Researcher: A histidine on a loop is the only aromatic residue at this site on the target, a YajG family lipoprotein from Oceanospirillaceae. The binder is a 63-residue minibinder.

Target sequence: MRFLMMSVFASLLLLSGCSKFQPHQVDLQALHPKIDTKQRLPEGLTVEVETRDLRPDSLIGYRISRLSDRAPVELALPANMQINQGAKVALVKLDATPVASNAEVKLVLVLTDLSYSATVEALQTVTVKAGLEVKASKYNRSYTGNYNSQKQHQFVATPDLQENQAIVQEIILETLSRAFSDPQLLDFISQ

Starting binder: QPPLSFAQRFTPETQKLIAEQLERHGLGNFLKADGRVDEDDPEIKEINSLEDLQAFIVRKRSQ

Modelled complex:
Amino acid sequence: MRFLMMSVFASLLLLSGCSKFQPHQVDLQALHPKIDTKQRLPEGLTVEVETRDLRPDSLIGYRISRLSDRAPVELALPANMQINQGAKVALVKLDATPVASNAEVKLVLVLTDLSYSATVEALQTVTVKAGLEVKASKYNRSYTGNYNSQKQHQFVATPDLQENQAIVQEIILETLSRAFSDPQLLDFISQ
Amino acid sequence: QPPLSFAQRFTPETQKLIAEQLERHGLGNFLKADGRVDEDDPEIKEINSLEDLQAFIVRKRSQ
């Protein structure tokens, strides 16, 4: 009985040896956006950061094989928490002080888009897109900025998990960098 | 439980950010000769977040 079950189990493993095209669980990891401006915020300015993710679930798109197999690409962790960490890093680089509450400035960052799409011809082309809406409020004033980024990457072979993590992380970092390097947003926060 | 060390509290990238912010704000005396944060300094041991870092910088600059 046990040897028969081991034989059946071994046979099932051999059938799965023509392995399915696997999903990717992408981790954005620690986000350290570059600040592409020399403009800085007033030292000691307090900023409260809230982040929201308006996307319906963790799915950001599909990876494809050269045989046209499809598998989901998903976020491994909540994007809003990782983007919140990235926004606080950006504020520190700008000389502001992120605080949990009672800040002079409140920022609400909304992840409005994050997508991964792939096509295969001679090379695999992957397109990644990200979108952030930044709502800033100070006293009775408000400002809203919209920041969208898109990039294409070409691969000889279907990109692996680490390559996919890098390109998805990169598009989020670029979008955060655009937001926190925007002189109109920074002027609003400073006033 | 024992308190987390500086290297356990912060990723290598965040440790670099802290060092850069200390240097930029004239607090290079809290860095080792190789430019890394002096994690044995009792005031550095109290930095557990980026909020703590910025409060530390503001406090030192006002002295």

Modeller: Every structure and binding outcome here comes from computation, with no measurement behind it. Each trial is compared with the parent, the best design so far.

Researcher: The first trial combines E13D and R24Y in binder helix 1 with L50T in helix 3. The parent has no reliable placement on the target, so its contacts are unknown. Does this improve binding, or is it a liability?

Modeller: It's a predicted liability. Shortening an acid, trading a positive charge for a ring and making a leucine polar leave the placement unresolved.

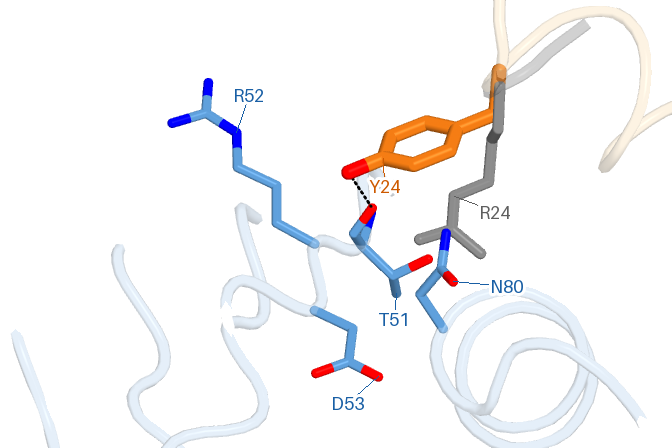
R24Y near target Thr51, Arg52 and Asp53, with the old binder overlaid on the new pose, the old side chain gray, the new orange and target residues blue. Dashes in these pictures mark polar contacts in a single prediction; a bond that most other predictions lack is treated as absent in the text.

Researcher: Do L50D, E51Y and Q54I, all in helix 3, damage binding?

Modeller: They do; modelled binding suffers. An acid shifts one position along and two largely nonpolar side chains arrive, but no dependable contacts explain the decline.

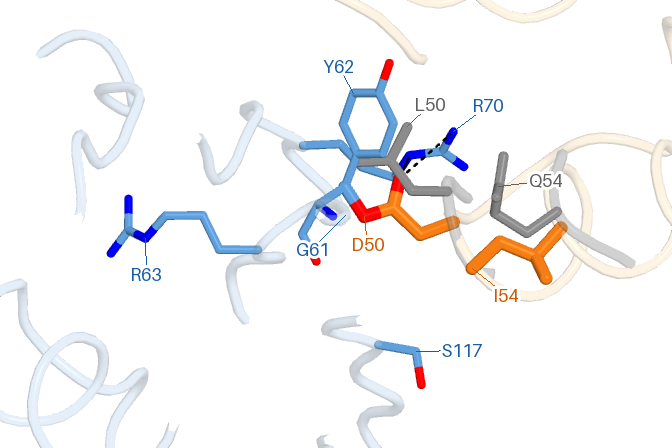
L50D and Q54I near target Tyr62, Arg63 and Arg70, with the old binder overlaid on the new pose.

Researcher: Do E13M, Q21M and L53I hurt or help?

Modeller: They hurt, in the prediction. The methionines make helix 1 greasier, yet the binder still finds no definite site.

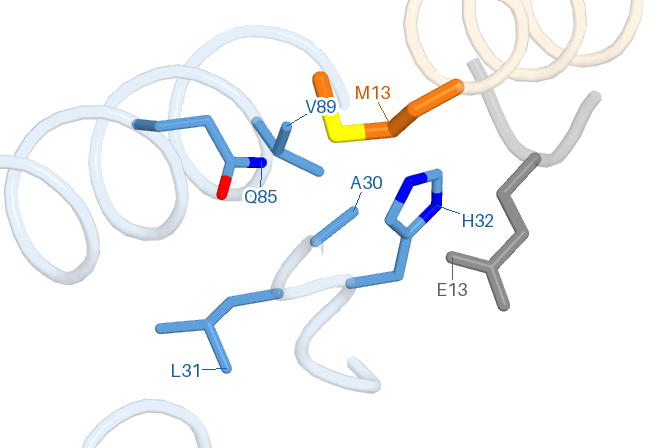
E13M near target His32, Gln85 and Val89.

Researcher: Does Q21H alone compromise recognition of the target?

Modeller: Yes, predicted recognition is compromised. A ring replaces an amide in helix 1, and with the docking still uncertain, the reason is unclear.

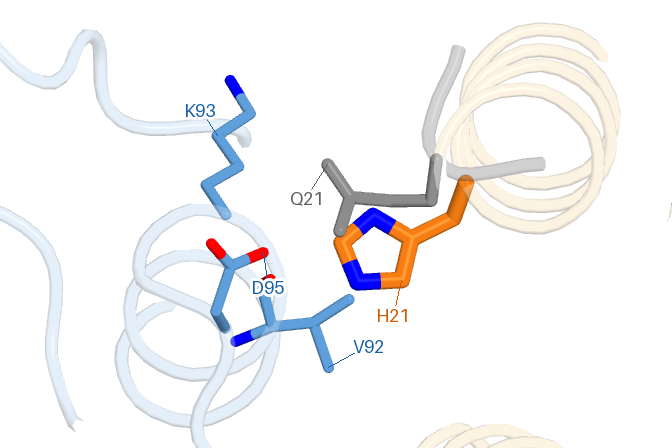
Q21H near target Val92, Lys93 and Asp95.

Researcher: Is the set E13S, H25Y and Q54L an improvement or a liability?

Modeller: A liability, as computed. It removes a charge and adds nonpolar surface without producing a credible interface.

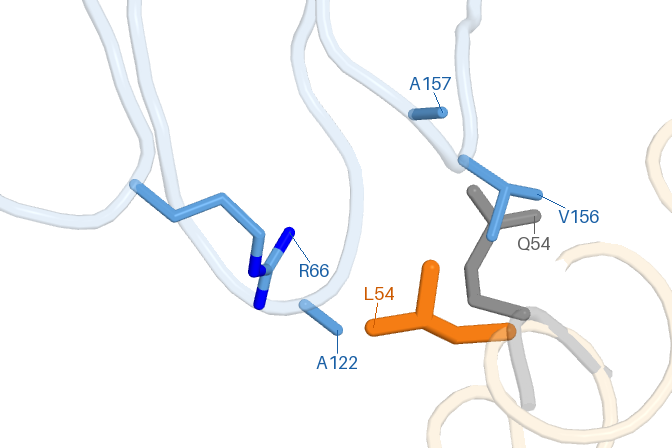
Q54L near target Arg66, Ala122 and Val156, with the old binder overlaid on the new pose.

Researcher: Assess whether Q21L, E51L and Q54N damage binding.

Modeller: They do; binding is expected to suffer. With two more leucines and a shorter amide, the binder remains unsettled, and no single substitution can be blamed.

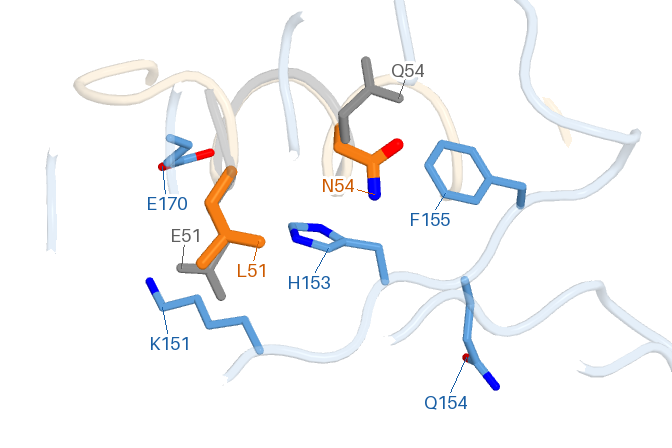
Q54N and E51L near target Lys151, His153 and Phe155, with the old binder overlaid on the new pose.

Researcher: Say whether L17I, in helix 1, hurts or helps.

Modeller: It hurts predicted binding. Isoleucine branches close to the backbone and suits helices less well than leucine, which may matter, though there are no trustworthy contacts to inspect. The starting design is still the parent.

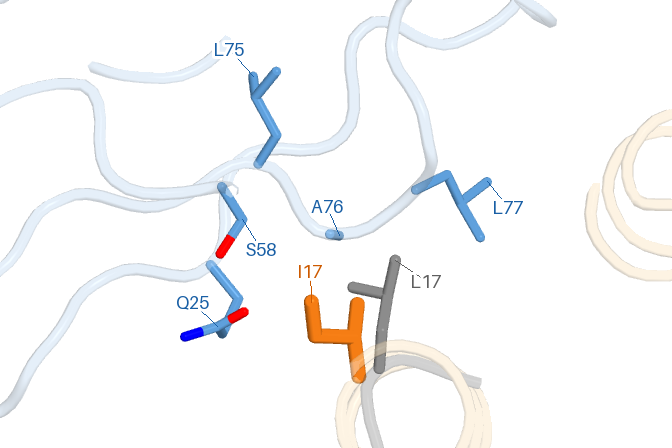
L17I near target Gln25, Leu75 and Leu77, with the old binder overlaid on the new pose.

Researcher: R61K replaces a helix 3 arginine with no known partner. Does it compromise recognition?

Modeller: No, predicted recognition improves greatly, and this becomes the parent. The binder now has a definite placement, with its Lys61 lying against target Glu43 in a salt bridge. Opposite charges suit each other, but arginine is positive too, so that contact alone doesn't explain so large a gain.

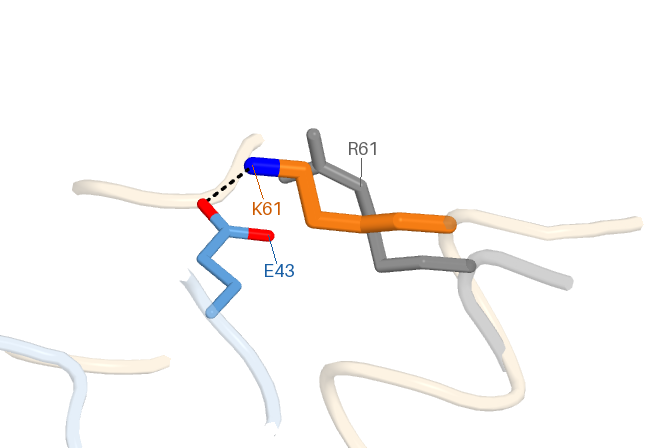
R61K beside target Glu43.

Researcher: Binder Glu13 rests against the target's loop histidine, His32. Does E13L improve binding, or is it a liability?

Modeller: It improves modelled binding and is carried forward. Leu13 also rests against His32, although binder Leu17 loses contact with target Val92. Leucine probably covers the ring without the cost of stripping water from a charged group.

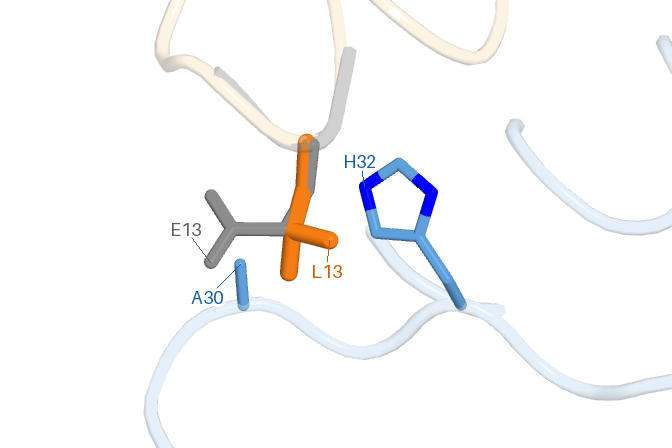
E13L beside target Ala30 and His32.

Researcher: Next come T14D, L50V and E51F. Binder Thr14 grazes target His32, Leu50 sits against target Val92, and Glu51 against target Thr97 and Val99. Does the combination damage binding?

Modeller: It doesn't; predicted binding improves, and all three enter the parent. Asp14 hydrogen-bonds to His32, Val50 only brushes Val92, and Phe51 nestles against target Lys88, Val89 and Pro98. Valine, proline and the carbon stem of lysine plausibly make a good bed for an aromatic ring, but this trial alone can't apportion credit.

Other binder residues shift too. Leu17 exchanges target Val89 for Val92, Gln21 gains a hydrogen bond to target Asp95, and Arg24 meets target Arg40, while Gln21 and Gln54 stop packing against Val92.

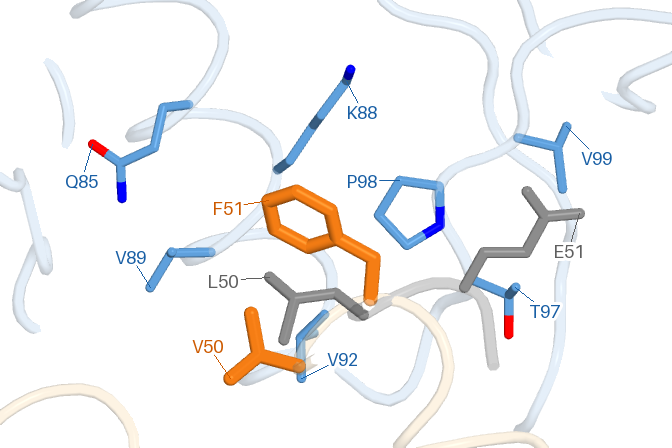
E51F and L50V among target Lys88, Val89, Val92 and Pro98.

Researcher: F51E restores glutamate where the ring meets target Lys88, Val89 and Pro98. Does that hurt or help?

Modeller: It hurts badly in the prediction, and the parent stays. The binder loses its defined placement, suggesting that Phe51 is a nonpolar anchor. Earlier parents dock with Glu51 alongside Thr14 and Leu50, so reliance on the ring seems tied to having Asp14, Val50 or both.

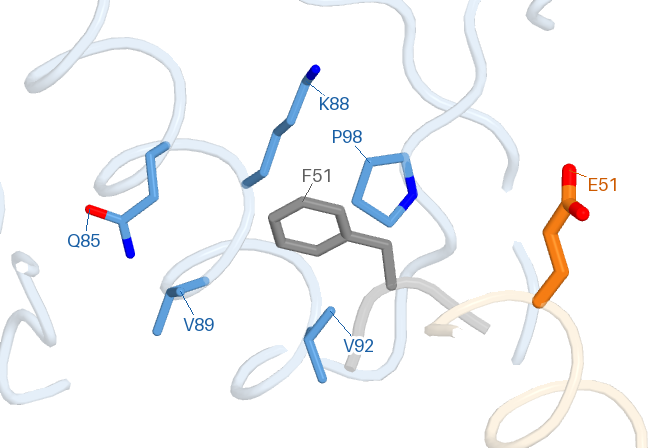
F51E overlaid on the parent's pose, near target Lys88, Val89 and Pro98.

Researcher: Binder Leu13 lies against target His32. Does L13Y compromise recognition?

Modeller: Yes, computed recognition is severely compromised. Tyr13 still touches His32, and binder Gln54 picks up target Ala96, but binder Asp14 loses its hydrogen bond to the histidine and binder Leu17 its packing there. The bulkier ring may keep its own contact at its neighbours' expense.

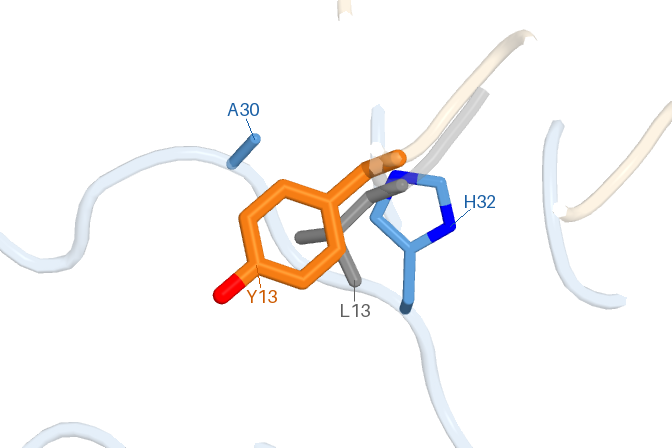
L13Y beside target Ala30 and His32.

Researcher: Binder Arg24 forms a salt bridge with target Asp95 and a hydrogen bond to the backbone of target Lys93, while lying against the like-charged target Arg40. Does R24Q improve binding, or is it a liability?

Modeller: It's a large predicted liability, leaving no reliable docking. Glutamine is shorter and neutral, so it can't form the salt bridge and may not reach the backbone. Those bonds apparently outweigh any repulsion between the arginines.

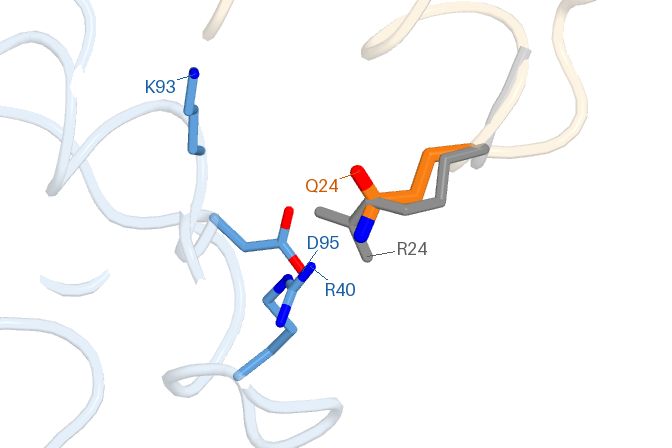
R24Q overlaid on the parent's pose, near target Arg40, Lys93 and Asp95.

Researcher: Consider L53F, Q54E and V58K. Binder Leu53 contacts target Val92. Binder Gln54 hydrogen-bonds to target Glu43 and lies against both it and target Asp95, while binder Val58 skims Glu43. Do these substitutions damage binding?

Modeller: They do; expected binding suffers heavily, and the placement becomes uncertain. Glu54 would put a negative charge beside two target acids, and Phe53 might crowd Val92, but the three effects can't be separated.

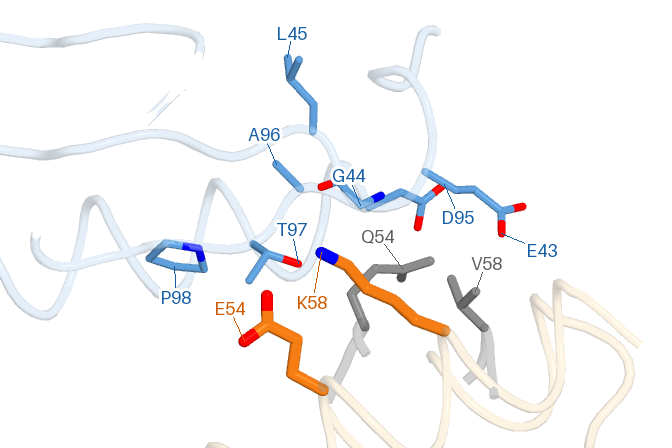
Q54E and V58K overlaid on the parent's pose, near target Glu43, Gly44 and Asp95.

Researcher: Now take H25F, Q54H and K61I. Binder His25 touches target Glu43 and hydrogen-bonds to target Asp95, Gln54 contacts both acids, and Lys61 pairs with Glu43. Does the set hurt or help?

Modeller: It hurts greatly, as modelled, and no clear interface survives. Phenylalanine can't supply that hydrogen bond, nor isoleucine the salt bridge. Depriving the acids of polar partners is a likely cause, though no substitution is isolated here.

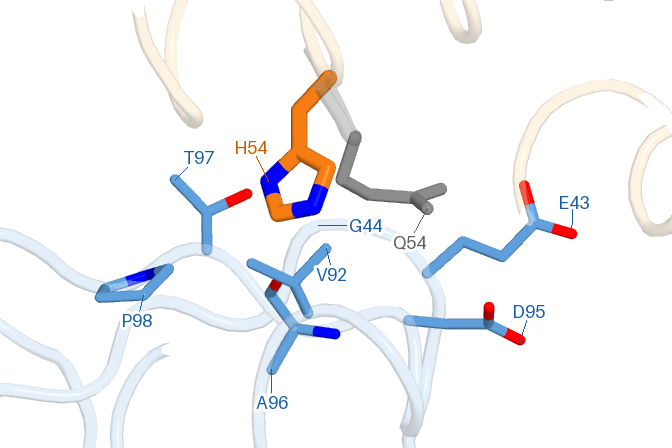
Q54H overlaid on the parent's pose, near target Glu43, Val92 and Asp95.

Researcher: Binder Leu17 fits against target His32, Val92 and Lys93. Does L17S compromise recognition?

Modeller: Yes, predicted recognition falls sharply, and the binder no longer docks convincingly. Small, polar serine probably leaves a gap where leucine spans the target's loop and helix.

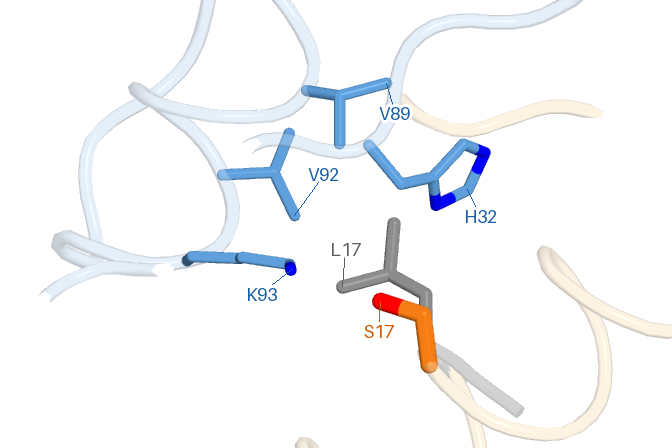
L17S overlaid on the parent's pose, near target His32, Val92 and Lys93.

Researcher: D14N and H25Y alter the binder's hydrogen-bond partners for target His32 and Asp95, while F51E replaces the ring on target Lys88, Val89 and Pro98. Together, are they an improvement or a liability?

Modeller: A large liability in the prediction, with no dependable placement. F51E alone causes a large loss, so it could account for this one, and little can be inferred about the other two.

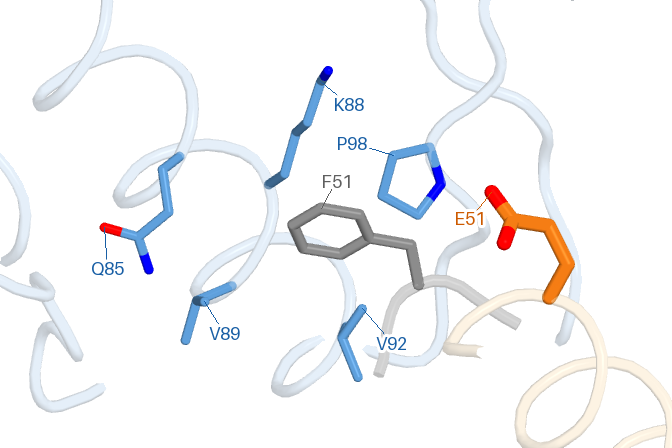
F51E overlaid on the parent's pose, near target Lys88, Val89 and Pro98.

Researcher: Which design is best overall?

Modeller: The one carrying E13L, T14D, L50V, E51F and R61K. It is predicted to bind far better than the starting design, through a confidently modelled interface.

Its sequence: QPPLSFAQRFTPLDQKLIAEQLERHGLGNFLKADGRVDEDDPEIKEINSVFDLQAFIVRKKSQ

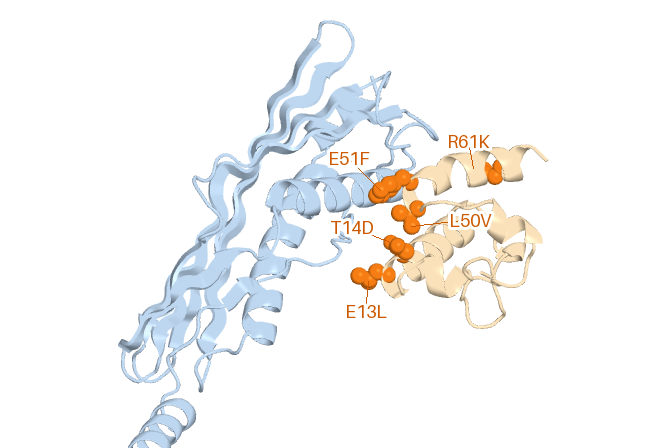
The whole final complex, with the target pale blue, the binder pale orange and side chains that differ from the start as orange spheres.

Researcher: What does this target want from a binder?

Modeller: The predictions favor nonpolar packing beside a polar network, supplied by binder helices 1 and 3. For packing, they favor binder Phe51 against target Lys88, Val89 and Pro98, and binder Leu17 across target His32, Val92 and Lys93, with binder Leu53 also covering Val92. At the histidine, they prefer leucine at binder position 13 to glutamate or tyrosine. Binder Asp14 adds a hydrogen bond there, though its separate value is untested.

For the target's acids, they favor positive or hydrogen-bonding partners: binder Lys61 and Gln54 for Glu43, and binder Arg24, Gln21 and His25 for Asp95. Within this interface, single substitutions give the firmest support to positions 13, 17, 24, 51 and 61.

They argue against a bulky ring at binder position 13, a small polar residue at 17, a shorter neutral one at 24 or, in this design, an acid at 51. More tentatively, since the evidence comes from combined substitutions, they discourage facing target Glu43 and Asp95 with another acid or replacing their polar partners with nonpolar side chains.